The target is the tRNA(fMet)-specific endonuclease VapC from Gammaproteobacteria.

Target sequence: MIAVDTNVLLRYLLEPIDARNPAWQATAAVETIHSADTVFLSDIVLAETEWVLETAFELNKAEIHRALKQLTCNTRFYFEDWNALQCALMDYNEYANVDFSDCLIARRANSKGAKTLYSFESRKKLGALPVVTTLVKP

Starting minibinder: QLTPEEQEEHKIVAQEEFGVSPENAEKVLEQFLKVLERQGIIYSPEEAMEQFKIFVRVLLQNAPEGEVDLVQ

Predicted structure:
């Protein structure tokens, strides 16, 4: 089993755009990942990948959801909690005003036995999730 | 691992609840079982059905019409 960081994963997922993303790095990422029987992807790497895809590469929510879903279905990859990850992807797509990292936070807490996740996010945002409780002003 | 009877029930659910073709139901179930093996996950029959429905729903989300969004 090997692990990769966010930048190696991004080079695996994306075609080279310019000199900042040179073809040799894309080739190295593919060869490294394909040479391994199993590649570990941490929750931190997945959350950072989503944020970079959104902010630096300007992918929309549906494009990011498809990219992450394809990783979770690929038997090459090993995850911290695959079940919580599937639930987070489902929530991420089902609720328009939520970030993937927040969905993952909520579902990982629930998977560890937390009855609810308390948040300041409104009931129209993260508080819309069934596993989340919005803290409100008295 | 699921029994043959449980596997057939999963395929029926994919077809009847989610509108997946019989061919795609077979592919989706096969991929689900491979992923569970890779992740080292063991479910009760009830947990397996619940998680299979989530897996099918996620595959259909943002997929081209009439397709399941599998890597393989």
């Amino acid at each position: 089993m090997i692990a990769v960081d966010t930048n190696v994963l991004l080079r695996y997922l994306l075609e080279p755009i310019d000199a900042r993303n040179p073809a040799w790095q894309a080739t190295a990422a593919v060869e490294t990942i394909h040479s391994a029987d199993t590649v570990f992807l941490s929750d931190i790497v997945l959350a950072e990948t989503e944020w970079v895809l959104e902010t630096a590469f300007e992918l929309n929510k549906a494009e990011i959801h498809r990219a992450l879903k394809q990783l979770t279905c690929n038997t090459r990859f090993y995850f911290e909690d695959w079940n919580a990850l599937q639930c987070a992807l489902m929530d991420y797509n089902e609720y328009a005003n939520v970030d993937f990292s927040d969905c993952l936070i909520a579902r990982r807490a629930n998977s560890k036995g937390a009855k609810t996740l308390y948040s300041f996010e409104s009931r129209k945002k993260l508080g819309a999730l069934p596993v989340v409780t919005t803290l409100v002003k008295p | 691992q699921l029994t043959p009877e449980e596997q057939e029930e999963h395929k029926i659910v994919a077809q009847e609840e989610f509108g997946v073709s019989p061919e795609n139901a077979e592919k989706v179930l096969e991929q689900f079982l491979k992923v569970l093996e890779r992740q080292g996950i063991i479910y009760s029959p009830e947990e397996a059905m619940e998680q299979f429905k989530i897996f099918v729903r996620v595959l259909l989300q943002n997929a081209p019409e009439g397709e399941v969004d599998l890597v393989q």

All structures and binding effects described here are predicted by computation, and none has been measured in a laboratory.

## Trial 1: Tyr43, Phe55 and Gln72

Y43R+F55R+Q72M ranks far worse than the starting design, which stays as the template for further swaps. The variant has no reliable bound pose. In the template, Phe55 on helix 3 rests against target Cys73 and Trp82, while loop residues Tyr43 and Gln72 make little or no contact. Placing a charge on that hydrophobic patch is the likeliest problem, although the swaps are not separated.

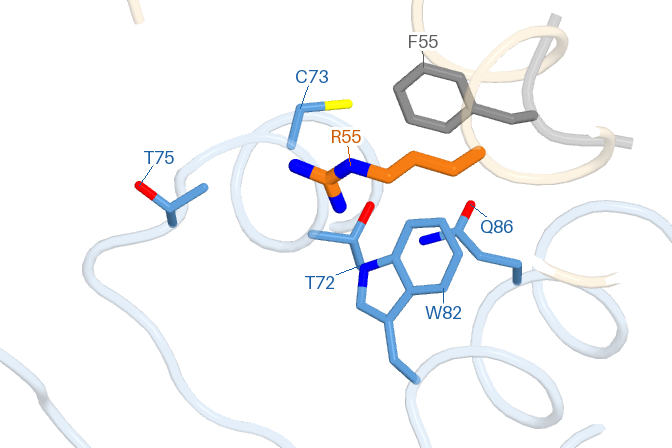
F55R near target Cys73, Trp82 and Gln86, with the old side chain gray, the new one orange and target residues blue. Here and below, any dashes link polar atoms that lie close in one sampled model; the text counts only contacts that most of the models share.

## Trial 2: Phe55, Arg57 and Val71

With F55W+R57M+V71F, predicted binding is greatly reduced. Besides the Phe55 contacts, the template has Arg57 on helix 3 against target Met90, and loop residue Val71 against target Cys73 and Asn74. Two larger side chains may crowd the surface around Cys73, but the variant cannot be placed well enough to check this.

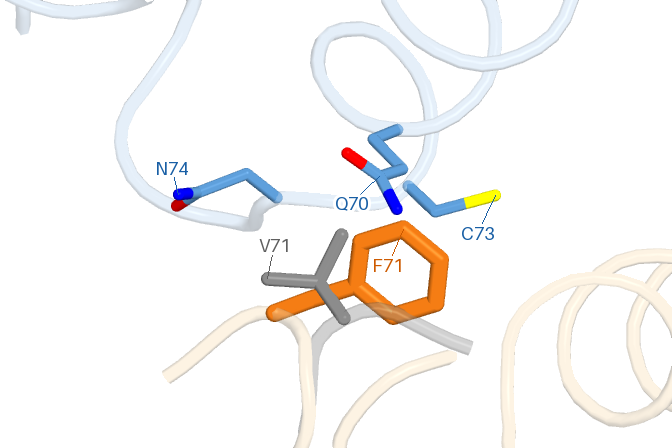
V71F beside target Gln70, Cys73 and Asn74.

## Trial 3: Gln39, Asn62 and Ala63

Q39N+N62L+A63S underperforms badly in silico, yielding no convincing complex. The template's Gln39, on helix 2, hydrogen-bonds to the backbone of target Phe77 and Phe79 and lies against Tyr78 and Trp82. Asparagine keeps the amide but is one carbon shorter, so it may not reach. The binder's loop also gives up a hydrogen-bonding side chain at Asn62, while Ala63 only grazes the target to begin with.

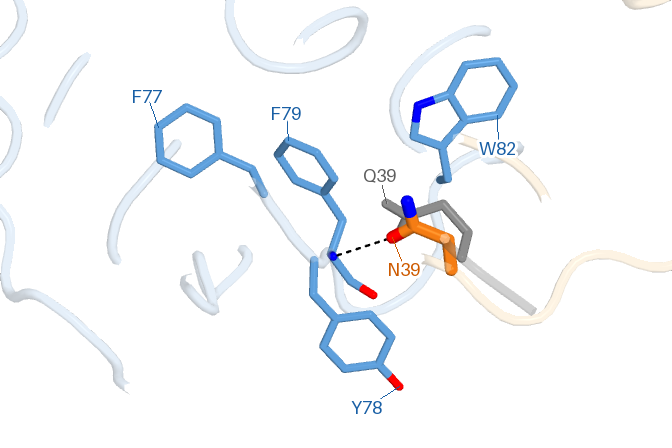
Q39N with target Phe77, Tyr78, Phe79 and Trp82.

## Trial 4: Asn62

N62L alone ranks worse than the template. Binder Asn62 hydrogen-bonds to target His65 and Asn93 and touches Ala62 and Arg66. Leucine still meets Ala62, His65 and Asn93, but its side chain cannot hydrogen-bond. A new bond from binder Gln61 to the backbone of target Met90 apparently fails to compensate. The loss is smaller than in trial 3, suggesting that Q39N, A63S or both add to the damage there.

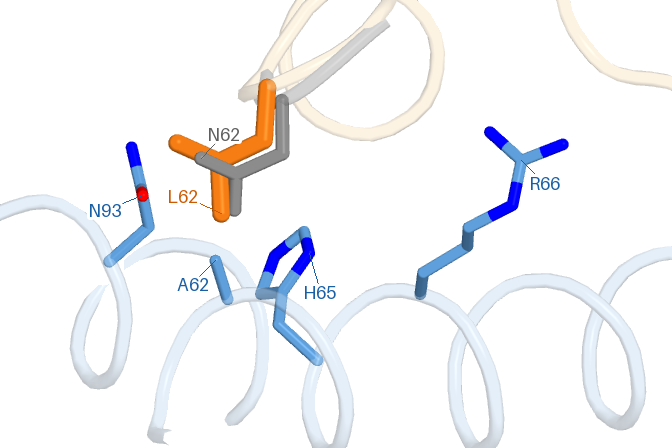
N62L among target Ala62, His65, Arg66 and Asn93.

## Trial 5: Val35, Val58 and Asp69

V35S+V58L+D69G sharply reduces predicted binding, and no dependable pose emerges. In the template, Val35 on helix 2 covers target Cys73 and Trp82, Val58 on helix 3 meets target Lys69 and Met90, and loop residue Asp69 forms salt bridges with target Arg66 and Lys69. Serine removes hydrophobic surface, leucine adds bulk, and glycine trades charge for flexibility. Any of these could contribute.

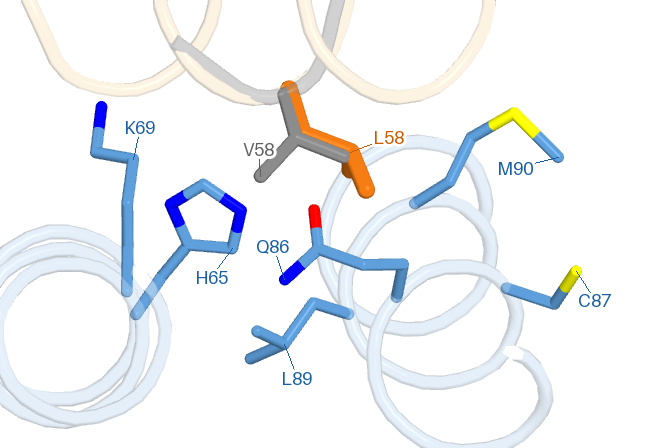
V58L overlaid on the template's pose, near target Lys69, Leu89 and Met90.

## Trial 6: Arg38

R38V outperforms the template in silico and takes its place. On binder helix 2, Arg38 makes a salt bridge with target Asp37 and hydrogen-bonds to target Thr38 and the backbone of Asp37 and Thr75. Valine keeps only the packing against Thr75, so the contacts do not explain the gain. Possibly those polar bonds fail to repay the cost of ordering and desolvating a long, charged side chain.

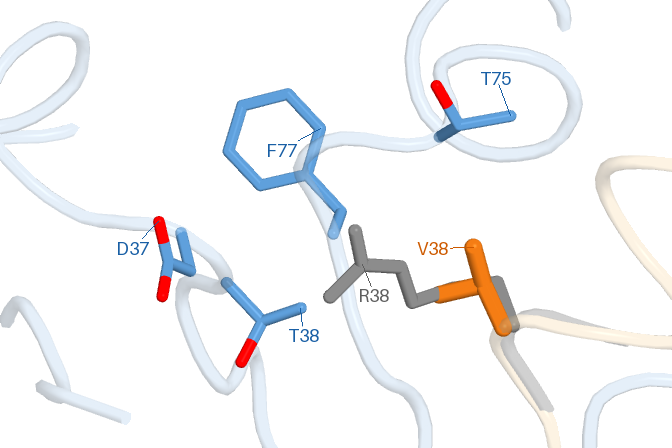
R38V next to target Asp37, Thr38, Thr75 and Phe77.

## Trial 7: Ile54

I54V leaves predicted binding essentially unchanged and is not kept. Ile54, on binder helix 3, sits against target Gln86 and Met90. Valine retains both and adds Cys87, while binder Gln61 gains a hydrogen bond to the Met90 backbone. Either branched hydrophobic residue appears to fit.

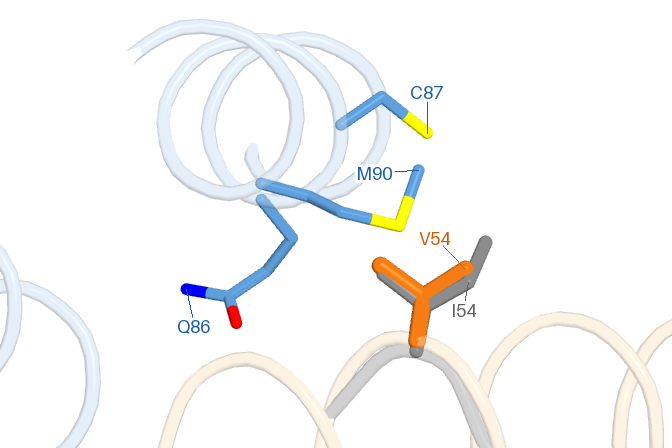
I54V facing target Gln86, Cys87 and Met90.

## Trial 8: Asp69

D69E ranks about the same, so the template stands. The longer acid in the binder's loop keeps the salt bridge to target Arg66 but loses both the bridge and the packing with target Lys69. This particular pairing with Lys69 therefore seems dispensable, at least while the negative charge remains.

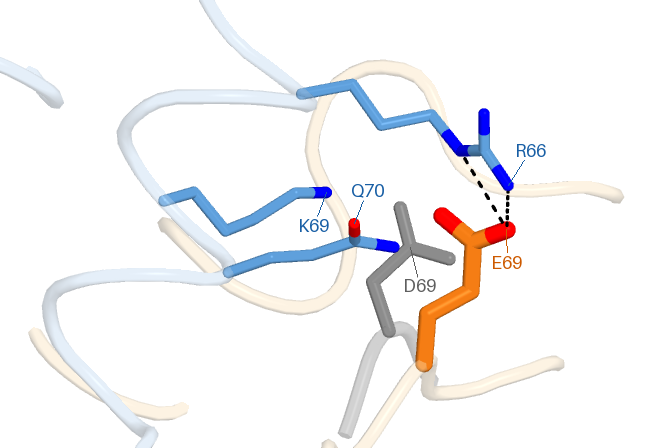
D69E near target Arg66, Lys69 and Gln70.

## Trial 9: Gln39, Gln51 and Leu60

Q39S+Q51S+L60E ranks far worse, with no trustworthy placement on the target. On the template's helix 3, Gln51 contacts target Asn83 and Leu60 just brushes target Lys69. The stronger suspect is binder position 39, where serine is probably too short to reproduce glutamine's bonds to the target backbone. This combination cannot establish that by itself.

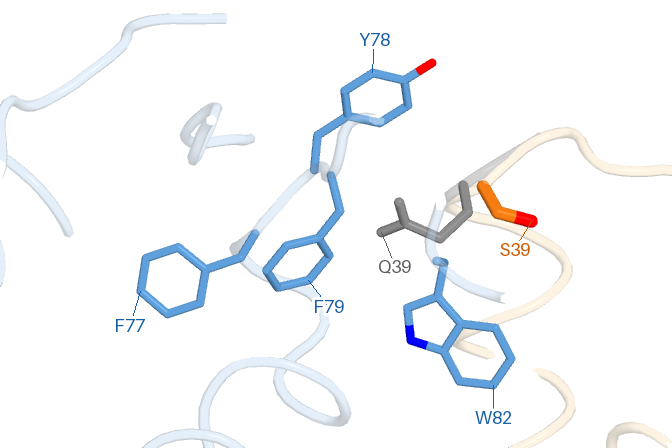
Q39S overlaid on the template's pose, with target Phe77, Tyr78, Phe79 and Trp82.

## Trial 10: Lys34, Ile41 and Leu60

After K34L+I41M+L60I, predicted binding is about unchanged, and the swaps are dropped. In the binder's loop, Met41 lies against target Trp82 as isoleucine does. Position 34 on helix 2 stays at the fringe of target Thr75, and position 60 loses its faint contact with target Lys69. The salt bridge between binder Asp69 and target Arg66 also disappears, with no evident net cost.

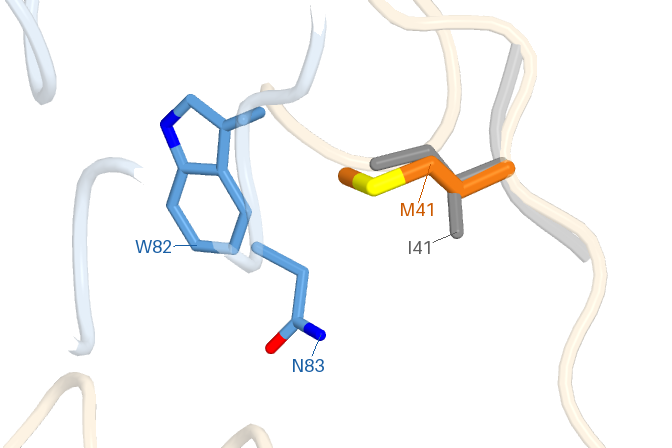
I41M beside target Trp82 and Asn83.

## Trial 11: Gln39

Q39L underperforms the template by a wide margin in silico. No credible complex forms, and here a single swap is responsible. Leucine is close to glutamine in size and could in principle cover target Tyr78 and Trp82, but it offers no amide to the backbone of Phe77 and Phe79. Those hydrogen bonds likely anchor the binder, which would also fit trials 3 and 9.

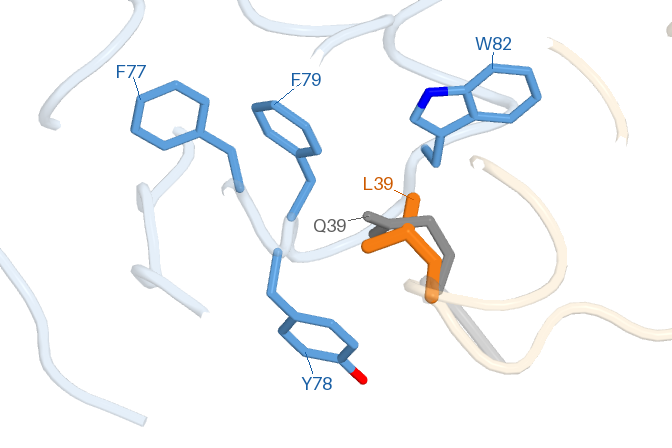
Q39L superimposed on the template's pose, near target Phe77, Tyr78, Phe79 and Trp82.

## Trial 12: Gln72

Q72R ranks roughly level with the template and is not adopted. Neither side chain holds a lasting contact with the target from this position, the binder's C terminus. Binder Asp69 picks up a hydrogen bond to target Gln70, without apparent benefit.

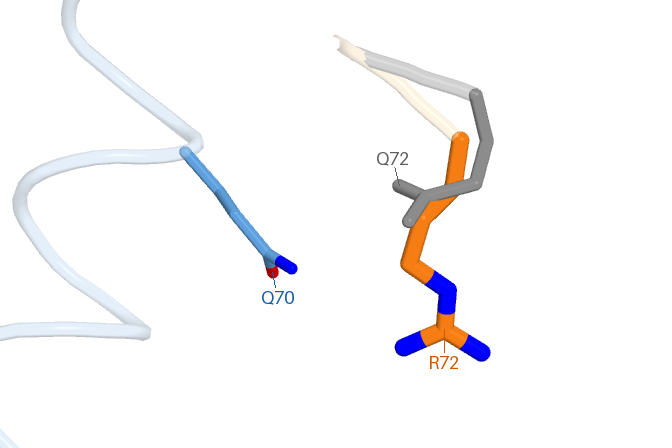
Q72R shown with target Gln70.

## Trial 13: Val58

With V58W, predicted binding is strongly reduced. Binder Val58 nestles among target Lys69, Leu89 and Met90, and its backbone hydrogen-bonds to Lys69. Tryptophan loses that bond and lies against target Lys69, Gln70 and Cys73 instead.

The disturbance spreads: binder Phe32, Val38 and Ile54 lose their respective contacts with target Trp82, Thr75 and Gln86, while binder Lys34 and Val35 settle on Thr75. The indole is probably too large for valine's niche and shifts the binder.

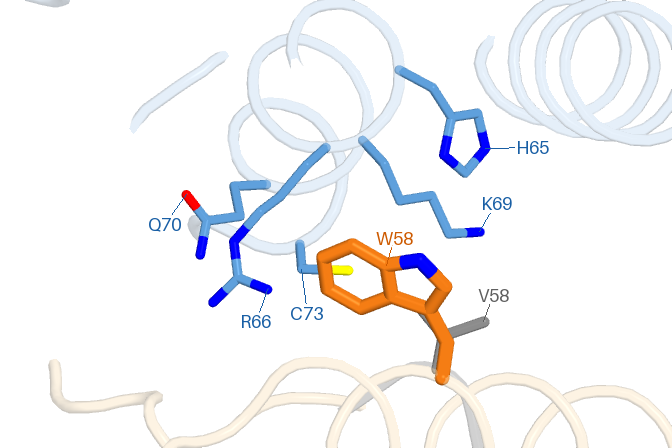
V58W with the template laid onto the new pose, near target Lys69, Gln70 and Cys73.

## Trial 14: Ile42, Gln51 and Asp69

I42E+Q51M+D69E ranks better and becomes the template. Binder loop position 42 has no stable contact before or after, Met51 meets target Asn83 as glutamine does, and Glu69 only skims target Arg66, Lys69 and Gln70, without aspartate's salt bridges. Elsewhere, binder Leu36 gains contact with target Trp82 and binder Ile54 with target Cys87, while binder Val58 loses target Leu89.

D69E alone is neutral in trial 8, which points to I42E, Q51M or the combination. Glutamate may suit a position outside the interface, and methionine may pack more favorably, but the contacts do not settle the cause.

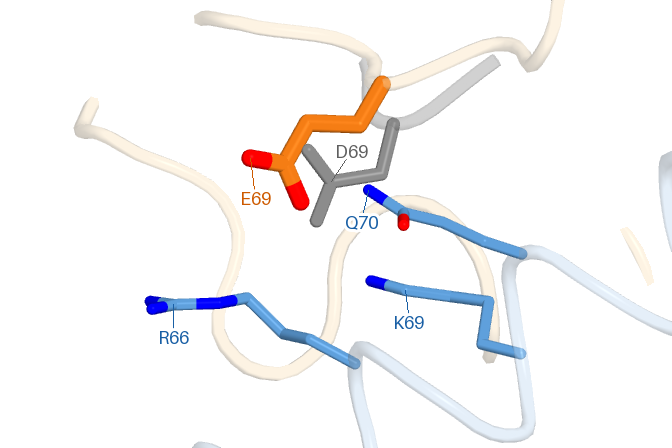
D69E alongside target Arg66, Lys69 and Gln70.

## Trial 15: Gln31, Val35 and Arg57

Q31R+V35I+R57K improves predicted binding, and all three swaps enter the template. On binder helix 2, Arg31 preserves glutamine's hydrogen bond to the backbone of target Cys73, and Ile35 covers Cys73 and Trp82 as valine does. On helix 3, Lys57 keeps arginine's contact with target Met90 and its salt bridge to Glu94, and also lies against Glu94. Binder Lys34 now rests on target Thr75, and binder Val58 regains target Leu89. A closer fit with the same chemistry is a plausible reason, though no one swap can be credited.

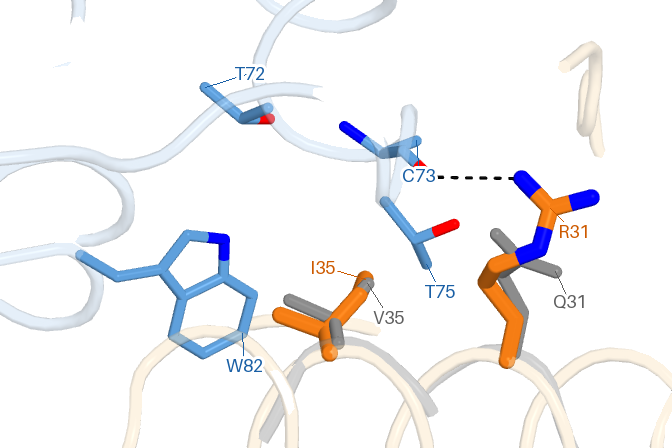
V35I and Q31R near target Thr72, Cys73, Thr75 and Trp82.

## Trial 16: Gln39

Q39F ranks far worse than the template and has no well-defined pose. An aromatic ring might seem a match for target Tyr78 and Trp82, but it adds bulk and cannot replace binder Gln39's bonds to the backbone of Phe77 and Phe79. As with leucine, hydrophobic surface appears to be no substitute for the amide.

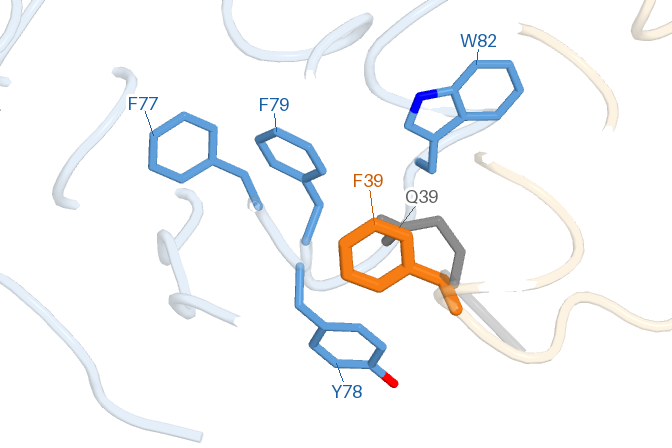
Q39F overlaid on the template's pose, beside target Phe77, Tyr78, Phe79 and Trp82.

## What the target wants

The best design is the template from trial 15, carrying Q31R+V35I+R38V+I42E+Q51M+R57K+D69E. It ranks far better than the start, and its interface is predicted with confidence.

Final sequence: QLTPEEQEEHKIVAQEEFGVSPENAEKVLERFLKILEVQGIEYSPEEAMEMFKIFVKVLLQNAPEGEVELVQ

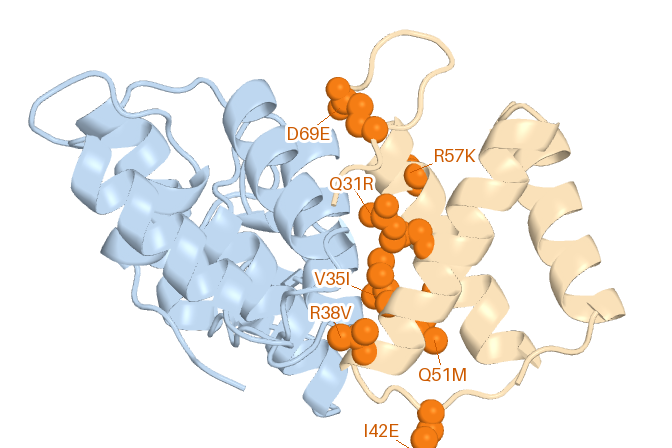
The final complex, with the target pale blue, the binder pale orange and side chains that differ from the start as orange spheres.

The predictions most clearly favor glutamine at binder position 39, with its amide reaching the backbone of target Phe77 and Phe79. Leucine and phenylalanine each rank far worse, as do combinations containing the shorter asparagine or serine.

Around target Cys73 and Trp82, they favor a hydrophobic face, supplied by binder Phe32, Ile35, Leu36, Ile41 and Phe55. Serine at 35 and arginine or tryptophan at 55 are suspect, though tested only alongside other swaps. Near target Met90, compact branched residues suit the binder: isoleucine or valine at 54, and valine at 58, where tryptophan should be avoided. At binder position 38, valine against target Thr75 is preferred to arginine despite its fewer contacts.

Among the other polar contacts, the predictions favor keeping binder Asn62 bonded to target His65 and Asn93 over replacing it with leucine. The best design also retains a hydrogen-bond donor at 31 for the backbone of target Cys73, a positive charge at 57 for target Glu94, and backbone bonds from 58, 59 and 61 to target Lys69. Binder position 69 accepts either acid, and conservative or peripheral swaps at 34, 41, 60 and 72 can leave predicted binding unchanged.